# Tuning a helical minibinder against a GcrA-like protein

A tyrosine near the target's C-terminus is the landmark of this site, with a run of side chains from one binder helix gathered around it. The target is the global cell cycle regulator GcrA-like protein from Alphaproteobacteria, and the binder is a 72-residue, three-helix miniprotein. All structures and binding outcomes here are computed, not measured.

Target sequence: MSEEWTPTRISILIALWNEGLTTSVIGQRLGVTKNAVVGKVHRLGLPKRGSPIRQKPRPAQVISLEALRPGMCSWPEGEPGKEDFRFCGDPVTPDKPYCPHHCERAYAKNIKDKRTAAA

Starting binder: QSPAELLREMDEKIDKFIIFARKKGIKNARFDIREMRMGRDHVGHYHAALARGERPLSMAERRALARARAHQ

The predicted pose of the binder on its target:
Amino acid sequence: MSEEWTPTRISILIALWNEGLTTSVIGQRLGVTKNAVVGKVHRLGLPKRGSPIRQKPRPAQVISLEALRPGMCSWPEGEPGKEDFRFCGDPVTPDKPYCPHHCERAYAKNIKDKRTAAA
Amino acid sequence: QSPAELLREMDEKIDKFIIFARKKGIKNARFDIREMRMGRDHVGHYHAALARGERPLSMAERRALARARAHQ
């Protein structure tokens, strides 16, 4: 029975979180729901992904536009023309131009109705 | 957000980025612009293919087609 957050399971959660896996994938690995993972991450006070300390070294320092390389997420964040503009820079999903997060936004939208698909 | 609205937003950001890069004199923005356009192209192709009930081409296939057209 592995539904309880034992110290071993918490150690695994933290390791997977630090590796950058999604909460959905972490839940699959631990045999719990995504919501259980989200709740536990919150209760543990784990750094949200996006924290400078918790982020892997990567093109997230791409305030310079020259840091984009093949295989890096080219999703634009911020407003073009402002200093906060940057590309995401996370590793892309295989055969996609964006990381898993931005692919979810770009590819799995509400194409929910056959009338829309017929157009 | 619909695919059409998303694609319009992508096009607007690409246009704004081009203007910004030109205004700031960012000389090597061509790779970044190409990557933005390739991503927008694949997303557009993906949704269009699904709307027709067709299997979308992979990103790799779309890139290969773009390269072939550039050499014609």
């Amino acid at each position: 029975m592995s539904e309880e957050w034992t110290p071993t399971r918490i150690s695994i959660l933290i390791a997977l979180w630090n590796e950058g896996l999604t909460t959905s994938v972490i839940g699959q690995r631990l045999g719990v729901t995504k919501n259980a993972v989200v709740g536990k991450v919150h209760r543990l006070g784990l750094p949200k992904r996006g924290s400078p300390i918790r982020q892997k070294p990567r093109p997230a320092q791409v305030i310079s536009l020259e840091a984009l390389r093949p295989g890096m997420c080219s999703w634009p964040e911020g407003e073009p023309g402002k200093e906060d503009f940057r590309f995401c820079g996370d590793p892309v999903t295989p055969d996609k131009p964006y990381c898993p997060h931005h692919c979810e936004r770009a590819y799995a939208k509400n194409i929910k109705d056959k009338r829309t698909a017929a157009a | 957000q619909s695919p059409a609205e998303l694609l319009r937003e992508m096009d607007e950001k690409i246009d704004k980025f081009i203007i910004f890069a030109r205004k700031k004199g960012i000389k090597n923005a061509r790779f970044d612009i190409r990557e933005m356009r390739m991503g927008r192209d694949h997303v557009g192709h993906y949704h269009a293919a699904l709307a027709r009930g067709e299997r979308p081409l992979s990103m790799a296939e779309r890139r290969a087609l773009a390269r072939a057209r550039a050499h014609q």

That tyrosine is the target's Tyr107, and it meets binder helix 2, which also covers the target's Leu68 and Phe87. Helix 1 lies along the target loop carrying Trp75, Pro76 and Pro80, and the start of helix 3 reaches the target's Asp95. Each mutant is made from the running best, initially the starting binder, and compared with it.

## 1. K24E

Reversing the charge of Lys24 in binder helix 1 leaves the ranking about the same. The lysine has no steady partner, while the glutamate forms a salt bridge with the target's Arg58. Ion pairs exposed to water often contribute little, which may be the case here. The edit is not kept.

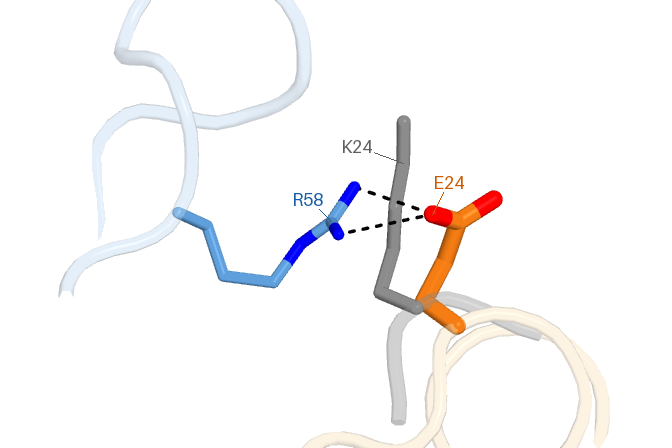
K24E beside target Arg58, with the old binder laid onto the new pose, the old side chain gray, the new one orange and the target blue. These views use one predicted model apiece and draw its polar contacts as dashes; the text goes by what most predictions agree on, which may be fewer bonds.

## 2. H42F

With phenylalanine replacing His42 in binder helix 2, the mutant ranks lower and is dropped. The histidine touches the target's Lys96 and Tyr107 and hydrogen-bonds to the latter. Phenylalanine rests against Pro97 and Tyr107 but has no polar ring atom, so the lost hydrogen bond is the likely cost.

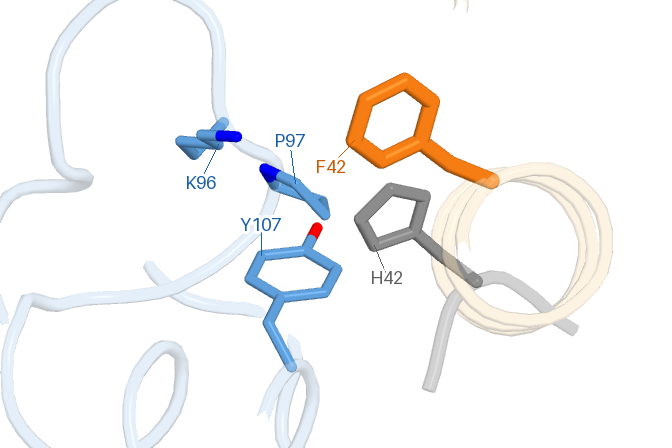
H42F with target Lys96, Pro97 and Tyr107.

## 3. A60V

Valine in place of Ala60, in binder helix 3, makes no real difference to predicted binding. Both residues hydrogen-bond to the target's Asp95 through their backbone, which needs no particular side chain. Binder Phe20 gains contact with target Leu65, and binder Ser58 a hydrogen bond to Asp95, but the running best stays as it is.

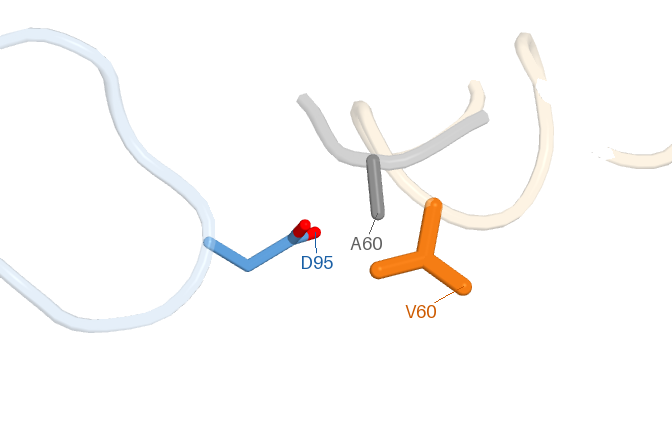
A60V next to target Asp95.

## 4. A51E

Changing Ala51 in binder helix 2 to glutamate gives a similar rank. Neither residue makes lasting contact with the target, so the added charge presumably has little to act on. Alanine stays.

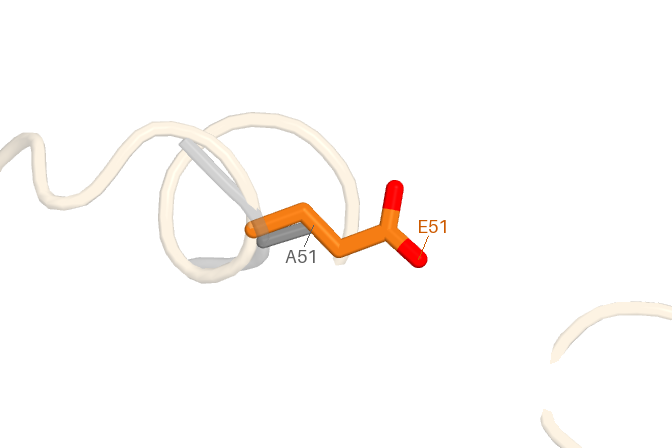
A51E, with the old binder laid onto the new pose and no target residue near enough to draw.

## 5. G39M

When Gly39 in binder helix 2 becomes methionine, predicted binding is far weaker. The glycine only grazes the target's Pro97 and Tyr98, yet the mutant cannot be placed reliably on the target. The helix probably passes too close here to leave room for a long side chain, so a residue with little contact can still matter. The edit is discarded.

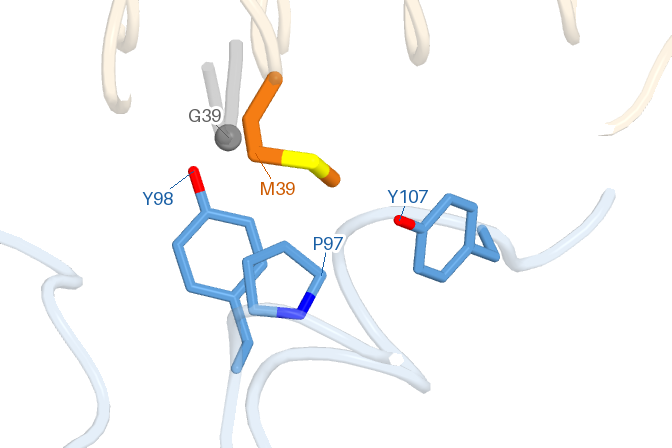
G39M with target Pro97, Tyr98 and Tyr107.

## 6. F17L

Trading Phe17 in binder helix 1 for leucine leaves the mutant about level with the running best. Phenylalanine lies against the target's Leu65, Pro80, Phe85 and Phe87, and leucine keeps all but Phe87, while other helix 1 contacts rearrange. A smaller hydrophobic side chain seems adequate for this greasy patch, but it is not adopted.

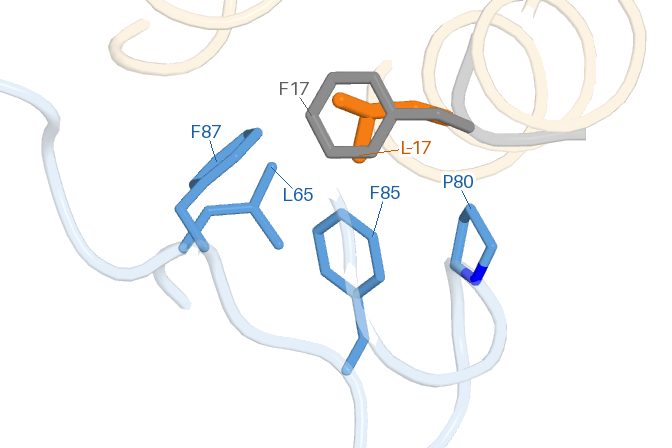
F17L among target Leu65, Pro80, Phe85 and Phe87.

## 7. G39Y

Tyrosine at the binder's Gly39 ranks far lower. Glycine's light touch on target Pro97 and Tyr98 again gives way to a complex too uncertain to read contacts from. A flexible chain and an aromatic ring both fare badly, which supports a lack of space as the cause. Glycine is retained.

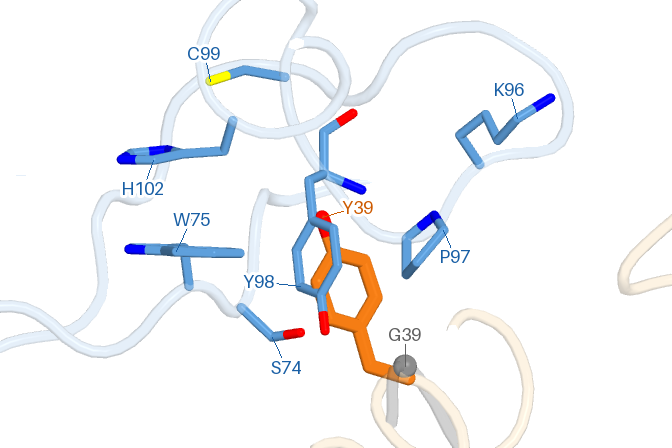
G39Y laid onto the earlier design's pose, with target Ser74, Trp75, Lys96, Pro97, Tyr98, Cys99 and His102.

## 8. I26M

Methionine replaces Ile26 in the loop after binder helix 1, and predicted binding is essentially unchanged. Either side chain leans on the target's Leu65, suggesting that this contact is indifferent to branching. Isoleucine stays.

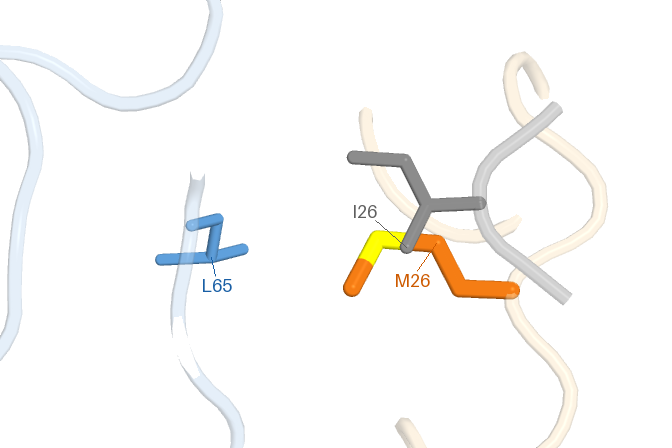
I26M against target Leu65.

## 9. L6W

Enlarging Leu6 in binder helix 1 to tryptophan hardly moves the ranking. Leucine touches the target's Ala106, whereas the indole reaches its Trp75, Tyr98 and Ile111. Meanwhile binder Met10 gives up Trp75 and Tyr98 for target Pro76, and binder Phe20 picks up target Val62. The tryptophan may largely be taking over its neighbor's job, and it is not kept.

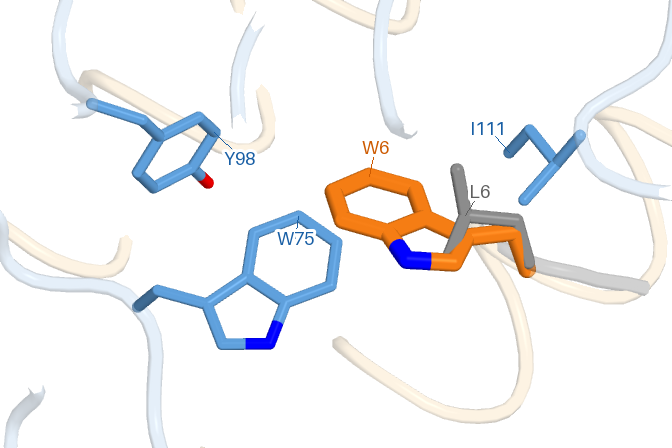
L6W with target Trp75, Tyr98 and Ile111, the old binder laid onto the new pose.

## 10. M10W

Putting tryptophan at Met10, one turn along the same binder helix, weakens predicted binding. It keeps methionine's contacts with target Trp75 and Tyr98 and adds Ala106, and binder Lys13 gains a salt bridge to target Glu79. These contacts do not explain the drop, though the rigid ring may fit less comfortably than a flexible chain. Methionine remains.

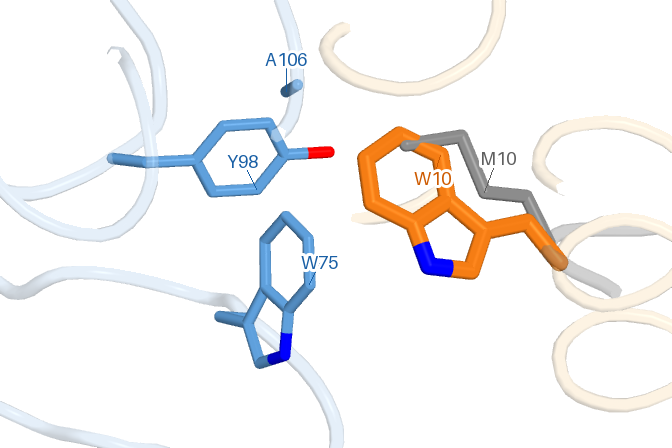
M10W with target Trp75, Tyr98 and Ala106, the old binder laid onto the new pose.

## 11. H47N

The mutant with asparagine for His47, in binder helix 2, ranks about the same. Histidine hydrogen-bonds to the backbone of target Ala106 and touches Tyr107. Asparagine does both, and also contacts target Ala108 and bonds to its backbone. The pose shifts, bringing binder Leu6, Tyr46 and Leu50 against target Trp75, Lys96 and Ala108, respectively. This looks like an equivalent fit despite the extra contacts, and it is not carried forward.

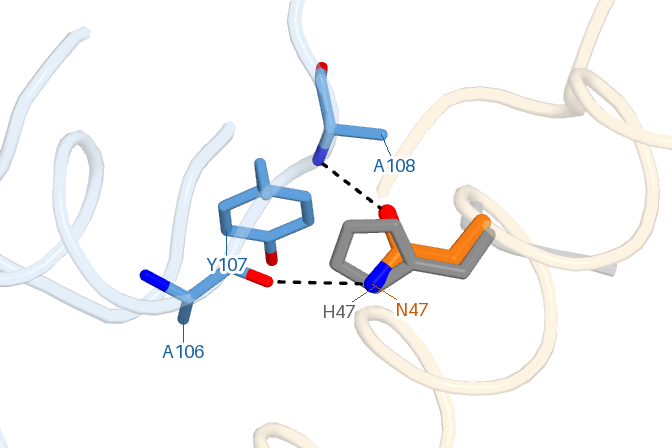
H47N with target Ala106, Tyr107 and Ala108, the old binder laid onto the new pose.

## 12. M10L

Leucine at the binder's Met10 has no clear effect on predicted binding. It touches target Pro76 instead of Trp75 and Tyr98. Binder Leu6 takes up Trp75 and binder Lys13 adds contacts with target Pro76 and Pro80, while binder Phe17 loses target Leu65. Helix 1 apparently adjusts to leucine here more easily than to tryptophan. The running best is unchanged.

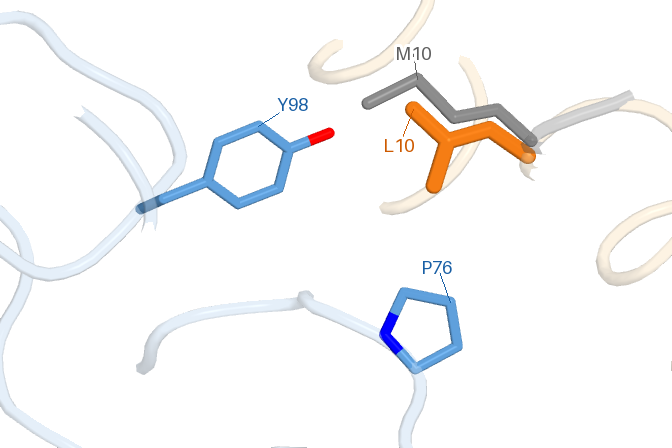
M10L with target Pro76 and Tyr98, the old binder laid onto the new pose.

## 13. V43Y

Swapping Val43 in binder helix 2 for tyrosine sends the mutant far down the ranking. Valine nestles against the target's Ala106 and Tyr107, while the tyrosine version yields no trustworthy binding pose. This position is one turn from Gly39 on the same face of the binder helix, so it probably shares the tight clearance. Valine stays.

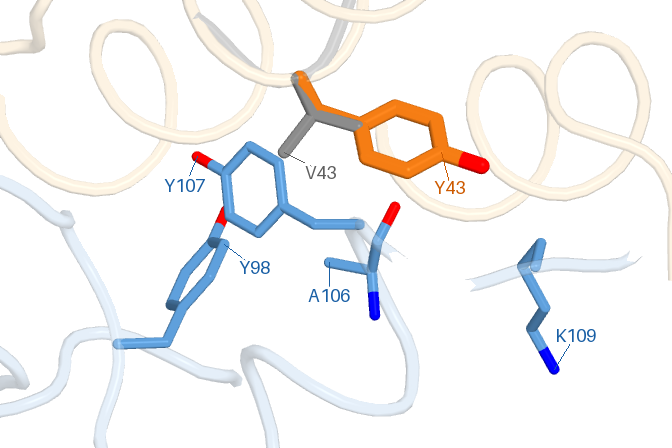
V43Y laid onto the earlier design's pose, with target Tyr98, Ala106, Tyr107 and Lys109.

## 14. E35Q

With glutamine replacing Glu35 in binder helix 2, the mutant ranks higher and becomes the running best. Glutamate just brushes the target's Ser74, and glutamine brushes Ser74 and Leu68, so the contacts explain little. One plausible reading is that a neutral amide is cheaper than a carboxylate to shield partly from water.

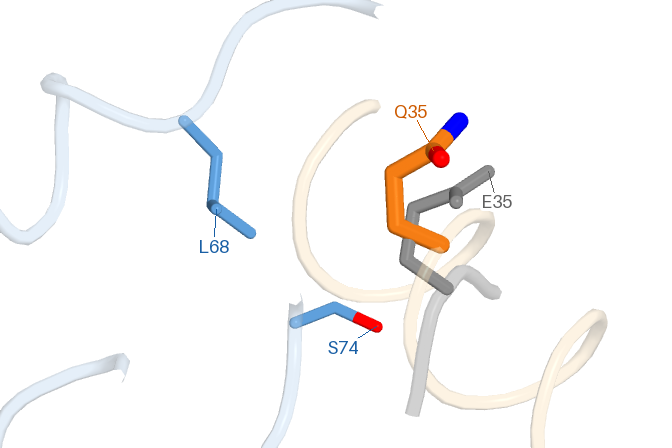
E35Q near target Leu68 and Ser74.

## 15. A60R

Arginine at the binder's Ala60, now alongside E35Q, leaves predicted binding about where it is. The backbone hydrogen bond to target Asp95 persists, but the arginine forms no salt bridge with it. As with valine, the main chain seems to do the work, and the edit is not kept.

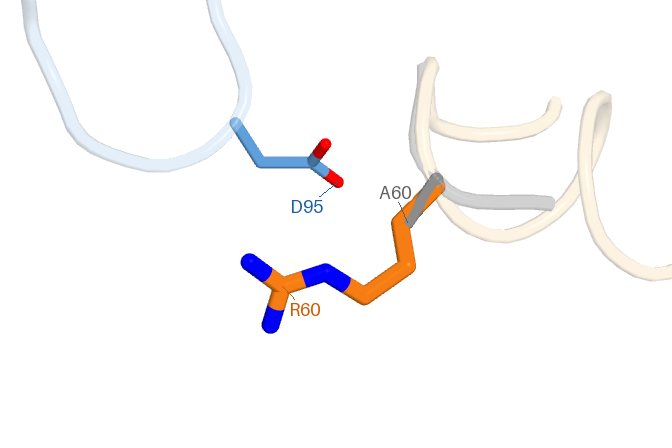
A60R beside target Asp95, the old binder laid onto the new pose.

## 16. E12A

Trimming Glu12 in binder helix 1 to alanine produces a near tie with the running best. Neither residue engages the target consistently, which suggests that removing a negative charge does not help just anywhere. Glutamate stays.

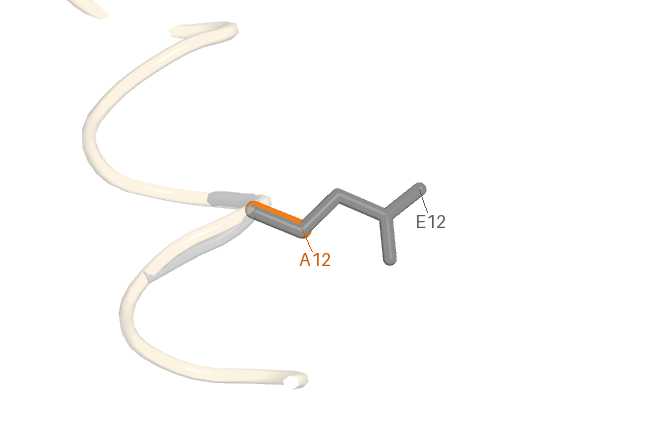
E12A, with the old binder laid onto the new pose and no target residue close enough to show.

## 17. D32L

When Asp32 in binder helix 2 becomes leucine, predicted binding is far stronger. Both residues sit against the target's Leu68 and Phe87, whose nonpolar side chains offer a carboxylate nothing in return for the water it sheds. Leucine has a similar branched shape and probably turns that penalty into favorable hydrophobic burial.

Nearby, binder Lys24 and Ile26 gain contacts with target Val62 and Glu66, respectively. Binder Phe17 loses target Leu65, and binder Lys27 approaches the like charge of target Arg58. This mutant, which also carries E35Q, becomes the running best.

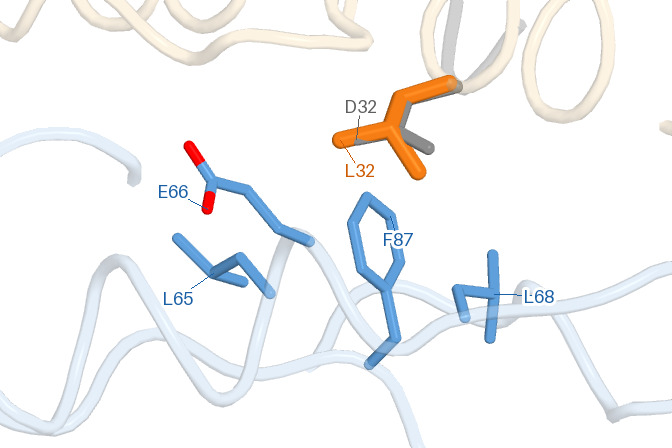
D32L with target Leu65, Glu66, Leu68 and Phe87.

## 18. Y46F

Converting Tyr46 in binder helix 2 to phenylalanine leaves the rank much the same. Both rings rest on the target's Tyr107, so the hydroxyl appears dispensable. The edit is not adopted.

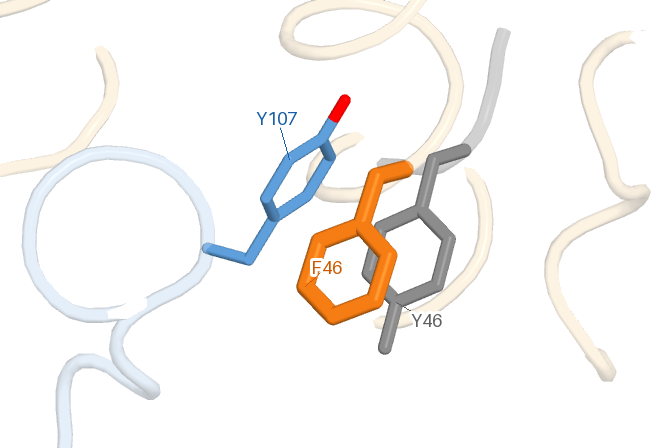
Y46F against target Tyr107.

## What this target wants from a binder

The best design overall is E35Q/D32L, which ranks far above the start and has a confidently predicted interface.

Final binder: QSPAELLREMDEKIDKFIIFARKKGIKNARFLIRQMRMGRDHVGHYHAALARGERPLSMAERRALARARAHQ

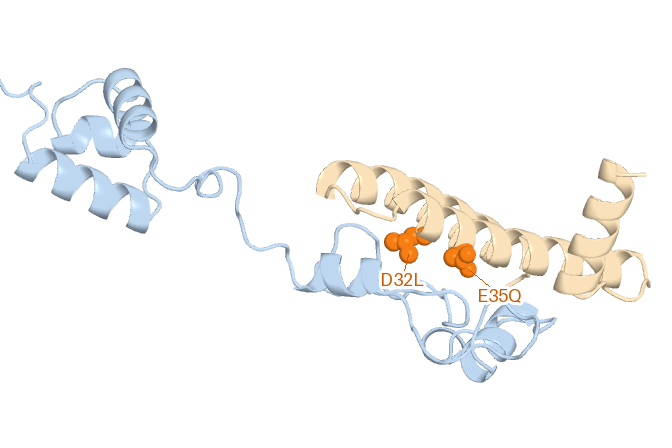
The final complex, with the target pale blue, the binder pale orange and the E35Q/D32L side chains as orange spheres.

The predictions favor uncharged side chains where binder helix 2 passes the target's Leu68: hydrophobic leucine at 32, which shares target Phe87 with binder Met36, and neutral glutamine at 35. Further along, they favor a low profile at the binder's Gly39 and Val43. Around target Tyr107, they prefer hydrogen-bonding histidine to phenylalanine at binder position 42, and accept either aromatic ring tried at 46 and histidine or asparagine at 47.

Binder helix 1 is more forgiving in the models, with leucine tolerated in place of hydrophobic Met10 or Phe17. Its Lys13 bonds to the backbone of target Gly78 and its Lys16 pairs with target Glu79, though no mutant tests either lysine. Target Asp95 is held by the binder backbone at 59 and 60, joined by binder Ser58 and Arg63, and the side chain at 60 seems to matter little.

On the binder, the predictions argue against acidic residues at 32 and 35, bulky ones at 39 and 43, tryptophan at 10, and giving up the hydrogen bond at 42.